# Fitting an antibody Fv to a charged site on a bacterial cupin

A surface crowded with arginine, aspartate and glutamate is awkward to bind, because each charge that gets buried loses water and needs compensation. This site on a bacterial Cupin type-2 domain-containing protein posed that problem, with a few nonpolar side chains scattered among the charges.

Target sequence: MSTSVSIGPTLIRHEGHTPRERSSCGWRDRLISREDEAQSPAAWAHAVDIDGAKPHYHKRSTELYYVLDGEGTVSLDGKEHAVTKGSLVHIPPGVVHGAKGKMRVLVVGIPDIADDDYYLAEG

Starting Fv: VH: QVQLVQSGAEVKKPGSSVKVSCKASGYTFLTREISWVRQAPGQGLEWIGGIFPFDDFANYNAKFQGRVTITVDKSTTTAYMELSSLRSEDTAVYFCAREEPLKYGTVMGVWGQGTTVTVSS VL: DIQMTQSPSSLSASVGDRVTITCKASQSIGNYVAWYQQKPGKAPKFLIYAANNLQSGVPDRFSGSGSGTDFTLTISSLQPEDFATYFCQQQFNYPWTFGQGTKLEIK

Predicted complex (target, then binder):
Amino acid sequence: MSTSVSIGPTLIRHEGHTPRERSSCGWRDRLISREDEAQSPAAWAHAVDIDGAKPHYHKRSTELYYVLDGEGTVSLDGKEHAVTKGSLVHIPPGVVHGAKGKMRVLVVGIPDIADDDYYLAEG
Amino acid sequence: QVQLVQSGAEVKKPGSSVKVSCKASGYTFLTREISWVRQAPGQGLEWIGGIFPFDDFANYNAKFQGRVTITVDKSTTTAYMELSSLRSEDTAVYFCAREEPLKYGTVMGVWGQGTTVTVSS
Amino acid sequence: DIQMTQSPSSLSASVGDRVTITCKASQSIGNYVAWYQQKPGKAPKFLIYAANNLQSGVPDRFSGSGSGTDFTLTISSLQPEDFATYFCQQQFNYPWTFGQGTKLEIK
């Protein structure tokens, strides 16, 4: 292809090679986020071992969950939905969500979820 | 603008307990881990444990073997560390510290002023 | 637990000197080491994360390097305000652990 494009640096990051972190949904491997400034990512992406996510919502960011392994449930505005490997869950702003089950999930936040964009449902 | 303000010095007898507070301000409390670190006189820094306020998940250094409880009060943005069964070797300055936002790996970027706990008979 | 072994335990130097402090991890931790400065009676001050990234406001005479198990903090030209105790911290996994500290004293 003969299209001229200004390309920033690329990134490959593997789960298990990043420091362990606690997150709103469990134990995460941070794969890309706004701290990767040179890449200028539009989204946040983490692999997460689910450890019982409390019901919460975001006012600005959309989340996607993609189940990498295992099975469980995702609650969406109080309704529980069974998920398994290969399930994709779309969570728009304002939707109260939580997660349960022994599963590993790719979590994508669009845009990156700011610290001040977390709201507990009973908070 | 980000501040961690700790409760005042304590003098305690062996076998008693101490509860130190750490009032946080100037940032979003819910999503950043607060750790407790102590420093005995003339010695280095020792991580006691930390808490993630979002889900109240506390993680402890095994060395303190059930003697420590770390909690938060989200309504007052305050963290607490309670250490029980005090011994003379628990005499130290106790610091709270907040995880630096937007950094890979845990770095304690903002520290409280420290609380001196003296354990003596 | 990941142990951090820091050396030397103390160091005497003059204003203008170049000093180097080392820290060794008991296992490979990538580049996930932070460095702190602590003055007497004060809380530690964060200087460097991920081995070589200076926190905003830290003078550029401070630098860090290393990966795997061996890490170095360098001060290229000591200033009077740099006399303090320095600690490394591994940023890789719980429990968070620190080196024993290096006391940097004026000669």

Binder residues carry HC (heavy chain) or LC (light chain), and unprefixed residues belong to the target. Numbering is sequential along each chain, not by an antibody scheme. Every structure and binding effect here was computed, not measured.

In the starting model, CDR-H1 lay against target Asp115, Tyr118 and Leu120, while CDR-H2 set aromatic and acidic side chains around Arg22 and Lys54. CDR-H3 reached Arg30 and Asp36, and the light chain met Pro19, Arg20 and Trp27. Each variant was built on and compared with the best design so far, called the parent sequence.

## HC Thr31→Ile

With HC Thr31→Ile in CDR-H1, predicted binding was far stronger. Threonine had packed only against target Tyr118, whereas isoleucine also reached Asp115. Replacing a hydroxyl with hydrocarbon while keeping the β-branch probably gave a better fit beside the aromatic ring. Elsewhere, LC Phe92 gained contact with Thr18 and HC Phe54 lost Tyr118. The mutation entered the parent sequence.

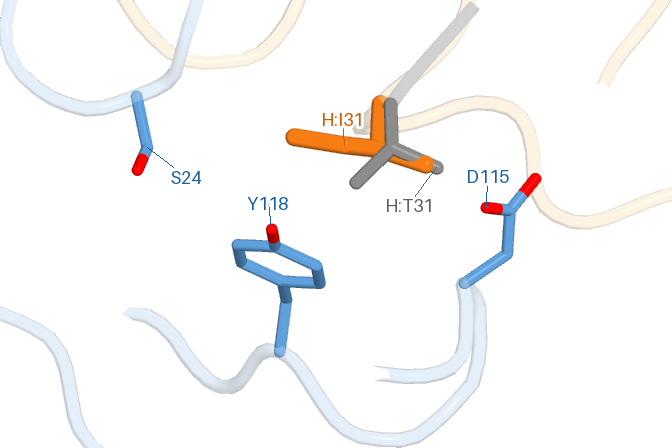
HC Thr31→Ile with target Ser24, Asp115 and Tyr118, showing the old side chain in gray, the new one in orange and target residues in blue. Here and below, any dashes link polar atoms that lie close in one sampled model; only those that persist from model to model count as bonds in the text.

## HC Leu30→Met / LC Tyr32→Met

The pair HC Leu30→Met / LC Tyr32→Met ranked far worse and was dropped. Both methionines kept the old partners: target Tyr118 and Leu120 for CDR-H1, and Pro19 for CDR-L1. CDR-H3, however, lost contacts with Arg30 and Glu35. Flexible methionines may have seated the Fv less firmly, though neither mutation could be blamed individually.

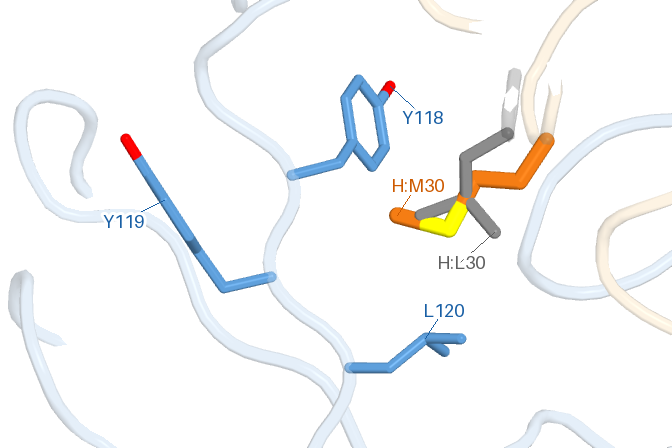
HC Leu30→Met beside target Tyr118, Tyr119 and Leu120.

## HC Pro101→Lys

HC Pro101→Lys left predicted affinity essentially unchanged. This CDR-H3 proline had only grazed target Glu35 and Asp115, and lysine settled against Glu21 without forming a salt bridge. Packing on Glu35 passed from HC Leu102 to HC Lys103, and the loop lost hydrogen bonds to Arg30 and Ser33. Gains and losses apparently cancelled, and proline stayed.

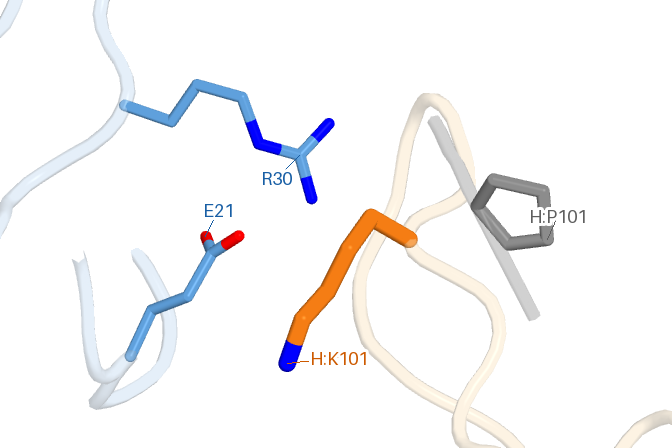
HC Pro101→Lys near target Glu21 and Arg30, with the old binder overlaid on the new pose.

## LC Asn31→Ile

LC Asn31→Ile was computed to be neutral and was not kept. Neither side chain made a lasting target contact from this CDR-L1 position, so exchanging an amide for hydrocarbon presumably had little to act on.

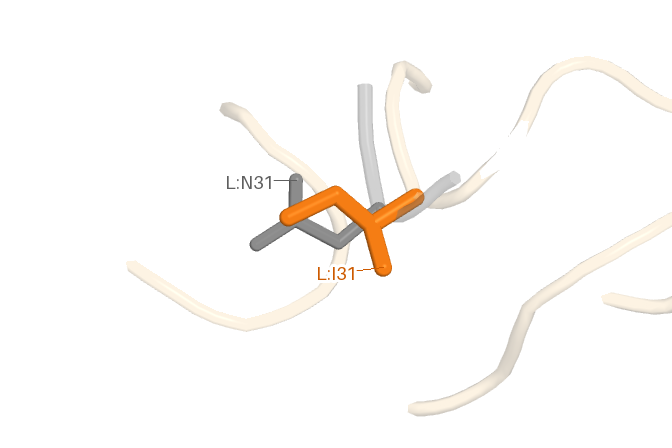
LC Asn31→Ile, with no target residue near enough to draw.

## HC Leu102→Tyr

Predicted affinity fell with HC Leu102→Tyr. Leucine in CDR-H3 had rested on target Arg34 and Glu35, but tyrosine merely brushed Glu35. Neighboring loop residues also lost contacts with Arg30 and Ser33, suggesting that the larger, flat ring unsettled the loop. The parent sequence retained leucine.

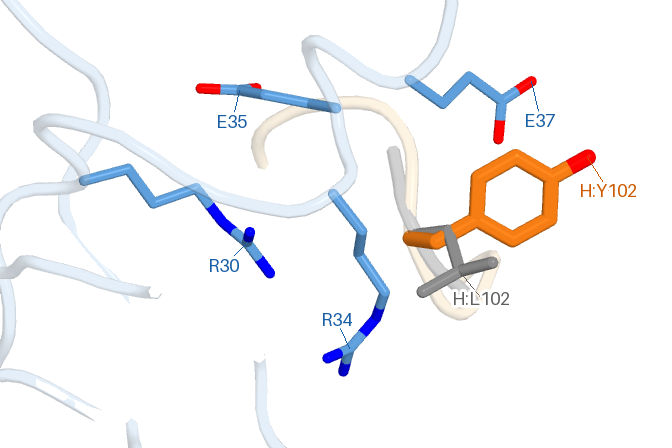
HC Leu102→Tyr with target Arg30, Arg34, Glu35 and Glu37.

## HC Ile31→Val

The HC Ile31→Val variant ranked about level with the parent sequence. Valine preserved the packing on target Asp115 and Tyr118, although framework HC Lys74 lost touch with Leu120. Isoleucine stayed, but its extra carbon seemed dispensable in a side chain that remained nonpolar and β-branched.

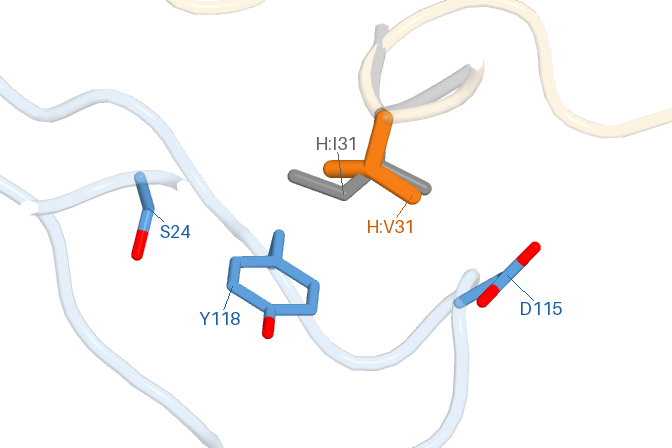
HC Ile31→Val beside target Ser24, Asp115 and Tyr118.

## HC Ile31→Leu

HC Ile31→Leu made predicted binding far weaker and was discarded. Leucine held on to target Tyr118 but lost Asp115. Farther away, LC Phe92 left Thr18 and HC Tyr104 lost its hydrogen bond to the Ser33 backbone. Leucine matches isoleucine in size but branches one carbon farther out, so shape probably mattered beyond hydrophobicity alone.

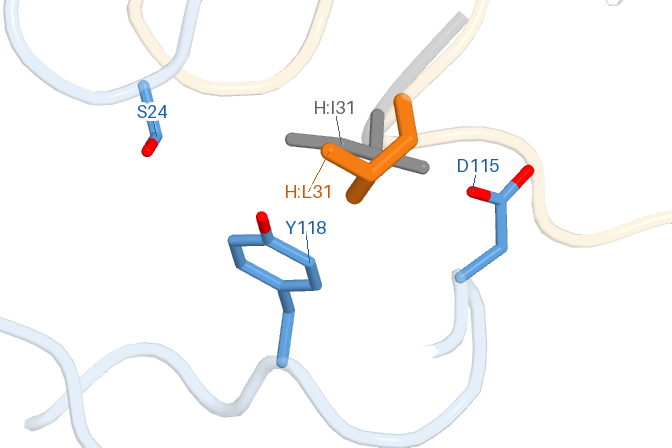
HC Ile31→Leu with target Ser24, Asp115 and Tyr118.

## HC Leu30→Ile / HC Ile31→Thr

Together, HC Leu30→Ile / HC Ile31→Thr were computed to be strongly unfavorable. The parent residues had covered target Asp115, Tyr118 and Leu120, but the variant could not be placed reliably, leaving its contacts unknown. Restoring threonine undid an earlier gain and plausibly contributed, while the effect at HC position 30 was not isolated. Neither mutation was kept.

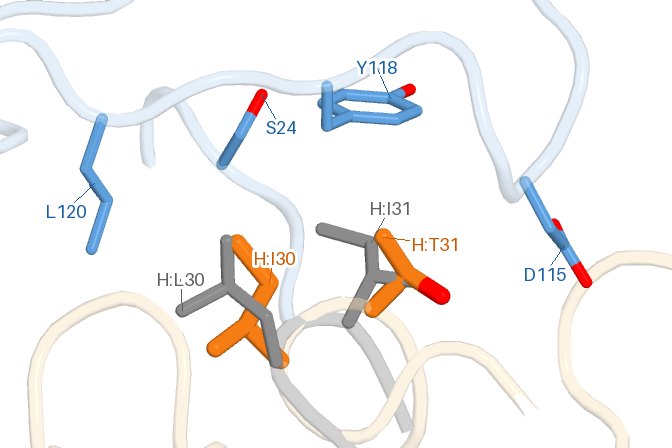
HC Leu30→Ile / HC Ile31→Thr with target Ser24, Asp115, Tyr118 and Leu120.

## HC Tyr104→Ile

Predicted affinity hardly moved with HC Tyr104→Ile. The CDR-H3 tyrosine had hydrogen-bonded to target Ser33 and Asp36 and lain against Arg30, Glu35 and Asp36, whereas isoleucine met Pro19. Backbone hydrogen bonding to Arg30 shifted from HC Lys103 to HC Leu102 and HC Gly105, which may have offset the losses. Tyrosine stayed, though it was more replaceable than its contacts suggested.

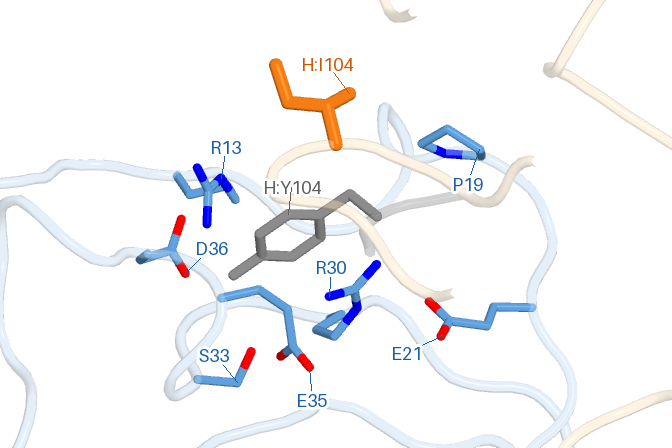
HC Tyr104→Ile among target Arg13, Pro19, Glu21, Arg30, Ser33, Glu35 and Asp36.

## LC Trp96→Glu

LC Trp96→Glu ranked far worse and was rejected. The CDR-L3 tryptophan had only skimmed target Arg20, and the variant gave no trustworthy pose, so direct contacts did not explain the result. This part of an Fv often packs between the chains, where replacing a large ring with a charge could have undermined the loops.

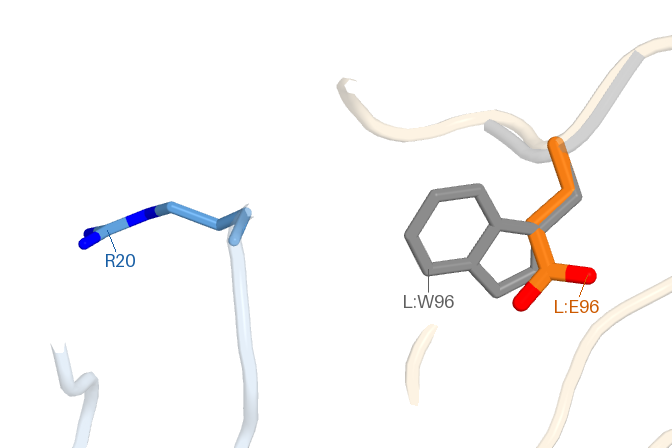
LC Trp96→Glu near target Arg20, with the variant overlaid on the earlier design's pose.

## HC Phe52→Gln / LC Tyr94→Thr

Predicted affinity fell steeply for HC Phe52→Gln / LC Tyr94→Thr. The CDR-H2 phenylalanine had covered target Arg22 and Ser23, and the CDR-L3 tyrosine had leaned on Trp27. No dependable binding mode emerged for the variant. Smaller polar groups likely could not replace those broad ring surfaces, although their separate effects were unknown. Both aromatics stayed.

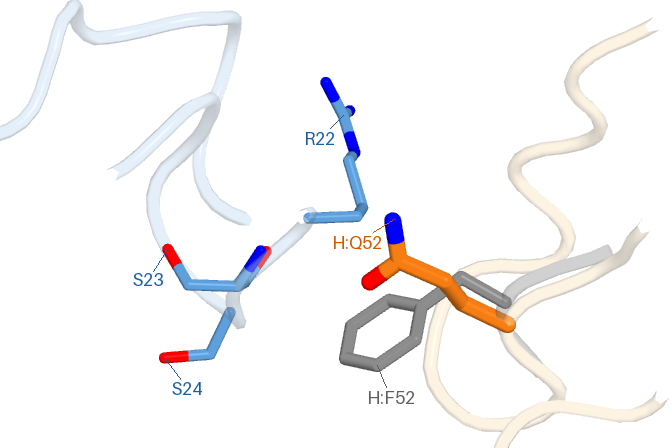
HC Phe52→Gln by target Arg22, Ser23 and Ser24, with the variant superimposed on the earlier design's pose.

## HC Glu99→Leu

The modelled interface improved with HC Glu99→Leu, which was carried forward. Neither residue steadily touched the target from the base of CDR-H3, so the effect appeared indirect. HC Leu102 and HC Gly105 took over backbone hydrogen bonding to Arg30 from HC Lys103, and HC Thr106 gained packing on Glu21, while some packing on Arg30 and Glu35 disappeared. Replacing a possibly buried charge may have let the loop settle into a better shape.

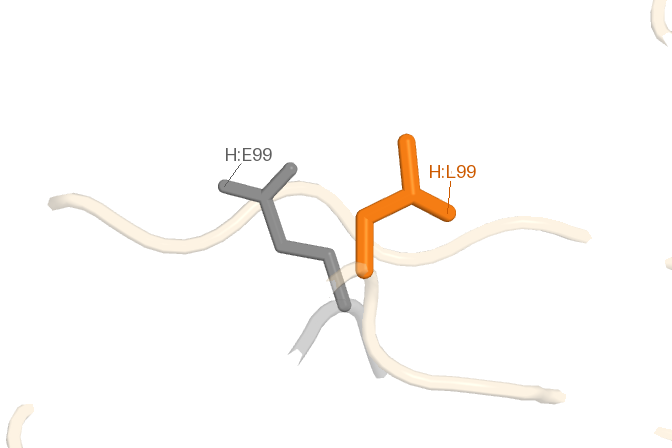
HC Glu99→Leu, with no target residue close enough to show.

## HC Ile31→Thr

On the new parent sequence, HC Ile31→Thr weakened predicted binding. Threonine kept the contact with target Tyr118 and traded packing on Asp115 for a hydrogen bond, while HC Asp56 gained a salt bridge with Lys54. These polar gains apparently did not repay the lost packing and the cost of desolvating a hydroxyl. Isoleucine remained.

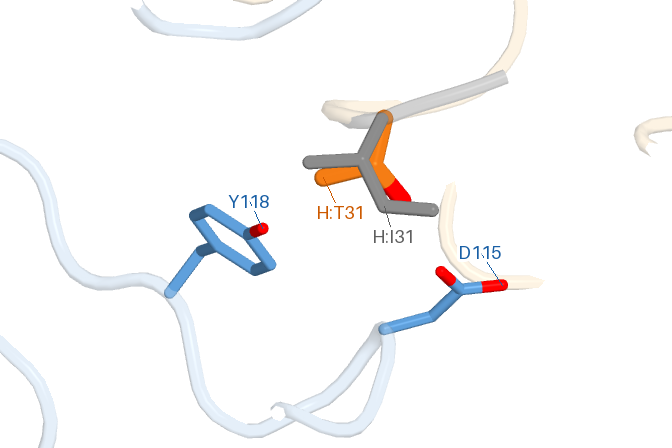
HC Ile31→Thr next to target Asp115 and Tyr118.

## HC Pro101→Lys / LC Phe92→Trp

Predicted affinity rose with HC Pro101→Lys / LC Phe92→Trp, and both joined the parent sequence. In CDR-L3, tryptophan kept the packing on target Pro19 and the main-chain hydrogen bond with Arg20, and its larger ring extended over His17 and Thr18. Where proline had made only glancing contacts, lysine packed against Arg30 and formed a salt bridge with Glu35, despite lying near the positive Arg28 and Arg34.

Lysine alone had been neutral, but that was before HC Glu99→Leu and with different contacts, so the credit could not be assigned to either mutation.

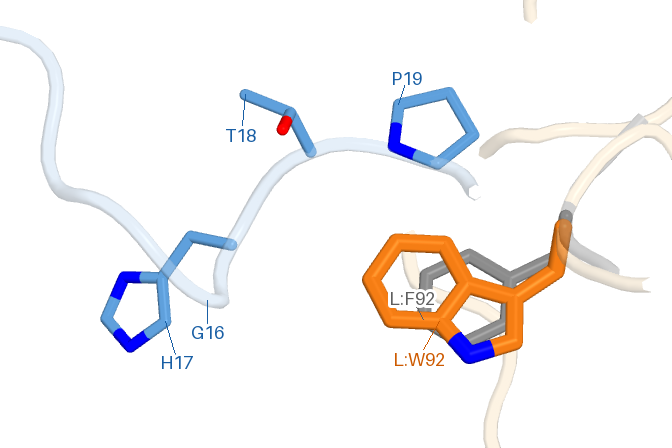
LC Phe92→Trp alongside target Gly16, His17, Thr18 and Pro19.

## HC Lys101→Tyr / HC Leu102→Tyr

With HC Lys101→Tyr / HC Leu102→Tyr, the modelled interface deteriorated sharply. HC Tyr101 lay against target Glu21, Arg30 and Glu35 but could not form the salt bridge, while HC Tyr102 preserved the backbone hydrogen bond to Arg30. Lost charge pairing, crowding by adjacent rings or both could have been responsible. The pair was dropped.

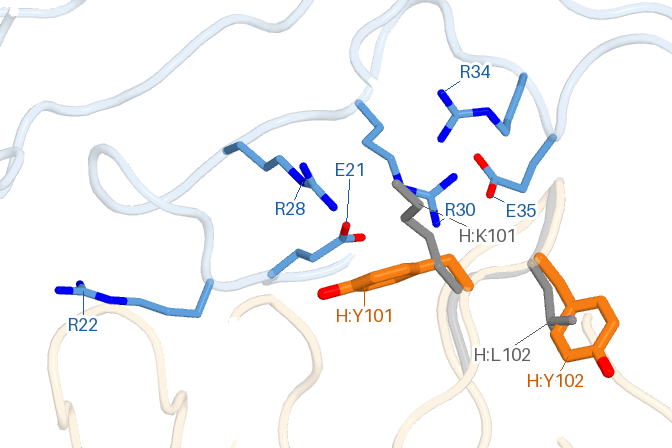
HC Lys101→Tyr / HC Leu102→Tyr with target Glu21, Arg22, Arg28, Arg30, Arg34 and Glu35.

## HC Arg32→Gly

HC Arg32→Gly was computed to be unfavorable. Arginine had formed a salt bridge with target Asp115, and glycine made no persistent contact. That loss, perhaps with added flexibility in CDR-H1, seemed to outweigh new packing between HC Lys103 and Asp36. Arginine was retained.

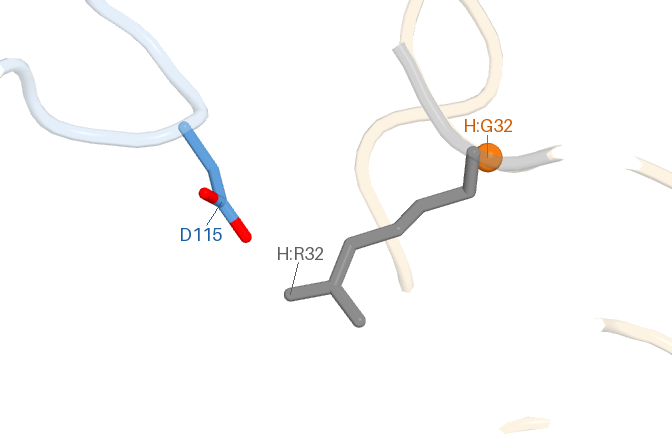
HC Arg32→Gly with target Asp115.

## HC Gly105→Leu

The HC Gly105→Leu variant ranked worse and was not adopted. The backbone hydrogen bond to target Arg30 survived and HC Tyr104 gained contact with Arg13, but HC Lys101 lost its salt bridge with Glu35. Leucine added no packing of its own and may have strained a CDR-H3 turn that suited glycine.

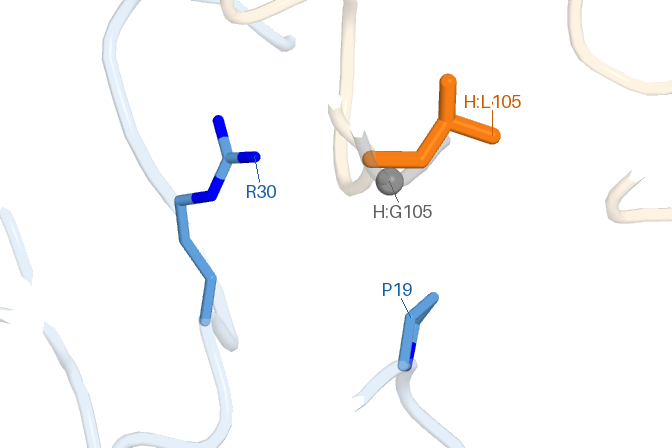
HC Gly105→Leu near target Pro19 and Arg30.

## HC Thr31→Ile / HC Glu99→Leu / HC Pro101→Lys / LC Phe92→Trp

The best design overall combined these four mutations. It ranked far better than the starting Fv, and its interface was predicted with confidence.

Final Fv: VH: QVQLVQSGAEVKKPGSSVKVSCKASGYTFLIREISWVRQAPGQGLEWIGGIFPFDDFANYNAKFQGRVTITVDKSTTTAYMELSSLRSEDTAVYFCARLEKLKYGTVMGVWGQGTTVTVSS VL: DIQMTQSPSSLSASVGDRVTITCKASQSIGNYVAWYQQKPGKAPKFLIYAANNLQSGVPDRFSGSGSGTDFTLTISSLQPEDFATYFCQQQWNYPWTFGQGTKLEIK

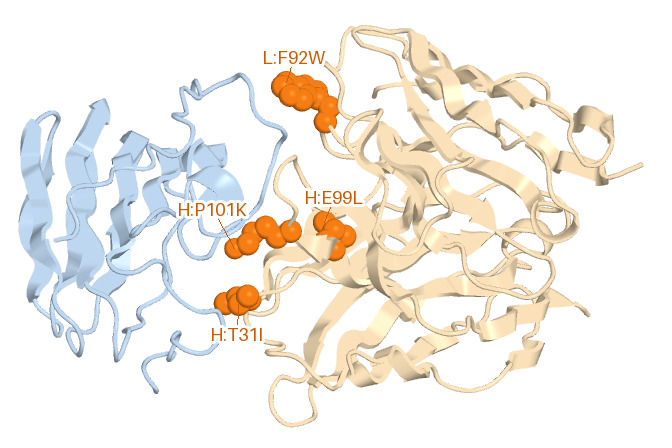
The whole final complex, with the target in pale blue, the binder in pale orange and side chains that differ from the start as orange spheres.

## What the predictions favored

Against target Asp115 and Tyr118, the predictions favored a nonpolar, β-branched residue at HC position 31, either isoleucine or valine. It was flanked by HC Leu30 for packing and HC Arg32 for the salt bridge. Aromatics at HC positions 52, 54 and 57 and LC position 94 covered the stretch from Arg22 to Trp27, although none was tested singly. LC Tyr32 and LC Trp92 supplied rings around Pro19.

In CDR-H3, the preferred arrangement had leucine at HC positions 99 and 102, HC Lys101 paired with Glu35, and HC Gly105 offering its backbone to Arg30. HC position 104 and LC position 31 both tolerated isoleucine.

The predictions argued against leucine or threonine at HC position 31, tyrosine at HC position 102, leucine at HC position 105, loss of HC Arg32 and an acid in place of LC Trp96. They also disfavored the paired methionines and the joint replacement of HC Phe52 and LC Tyr94 with smaller polar residues. Despite its charge, the modelled site mostly favored well-shaped nonpolar packing, supported by selected salt bridges.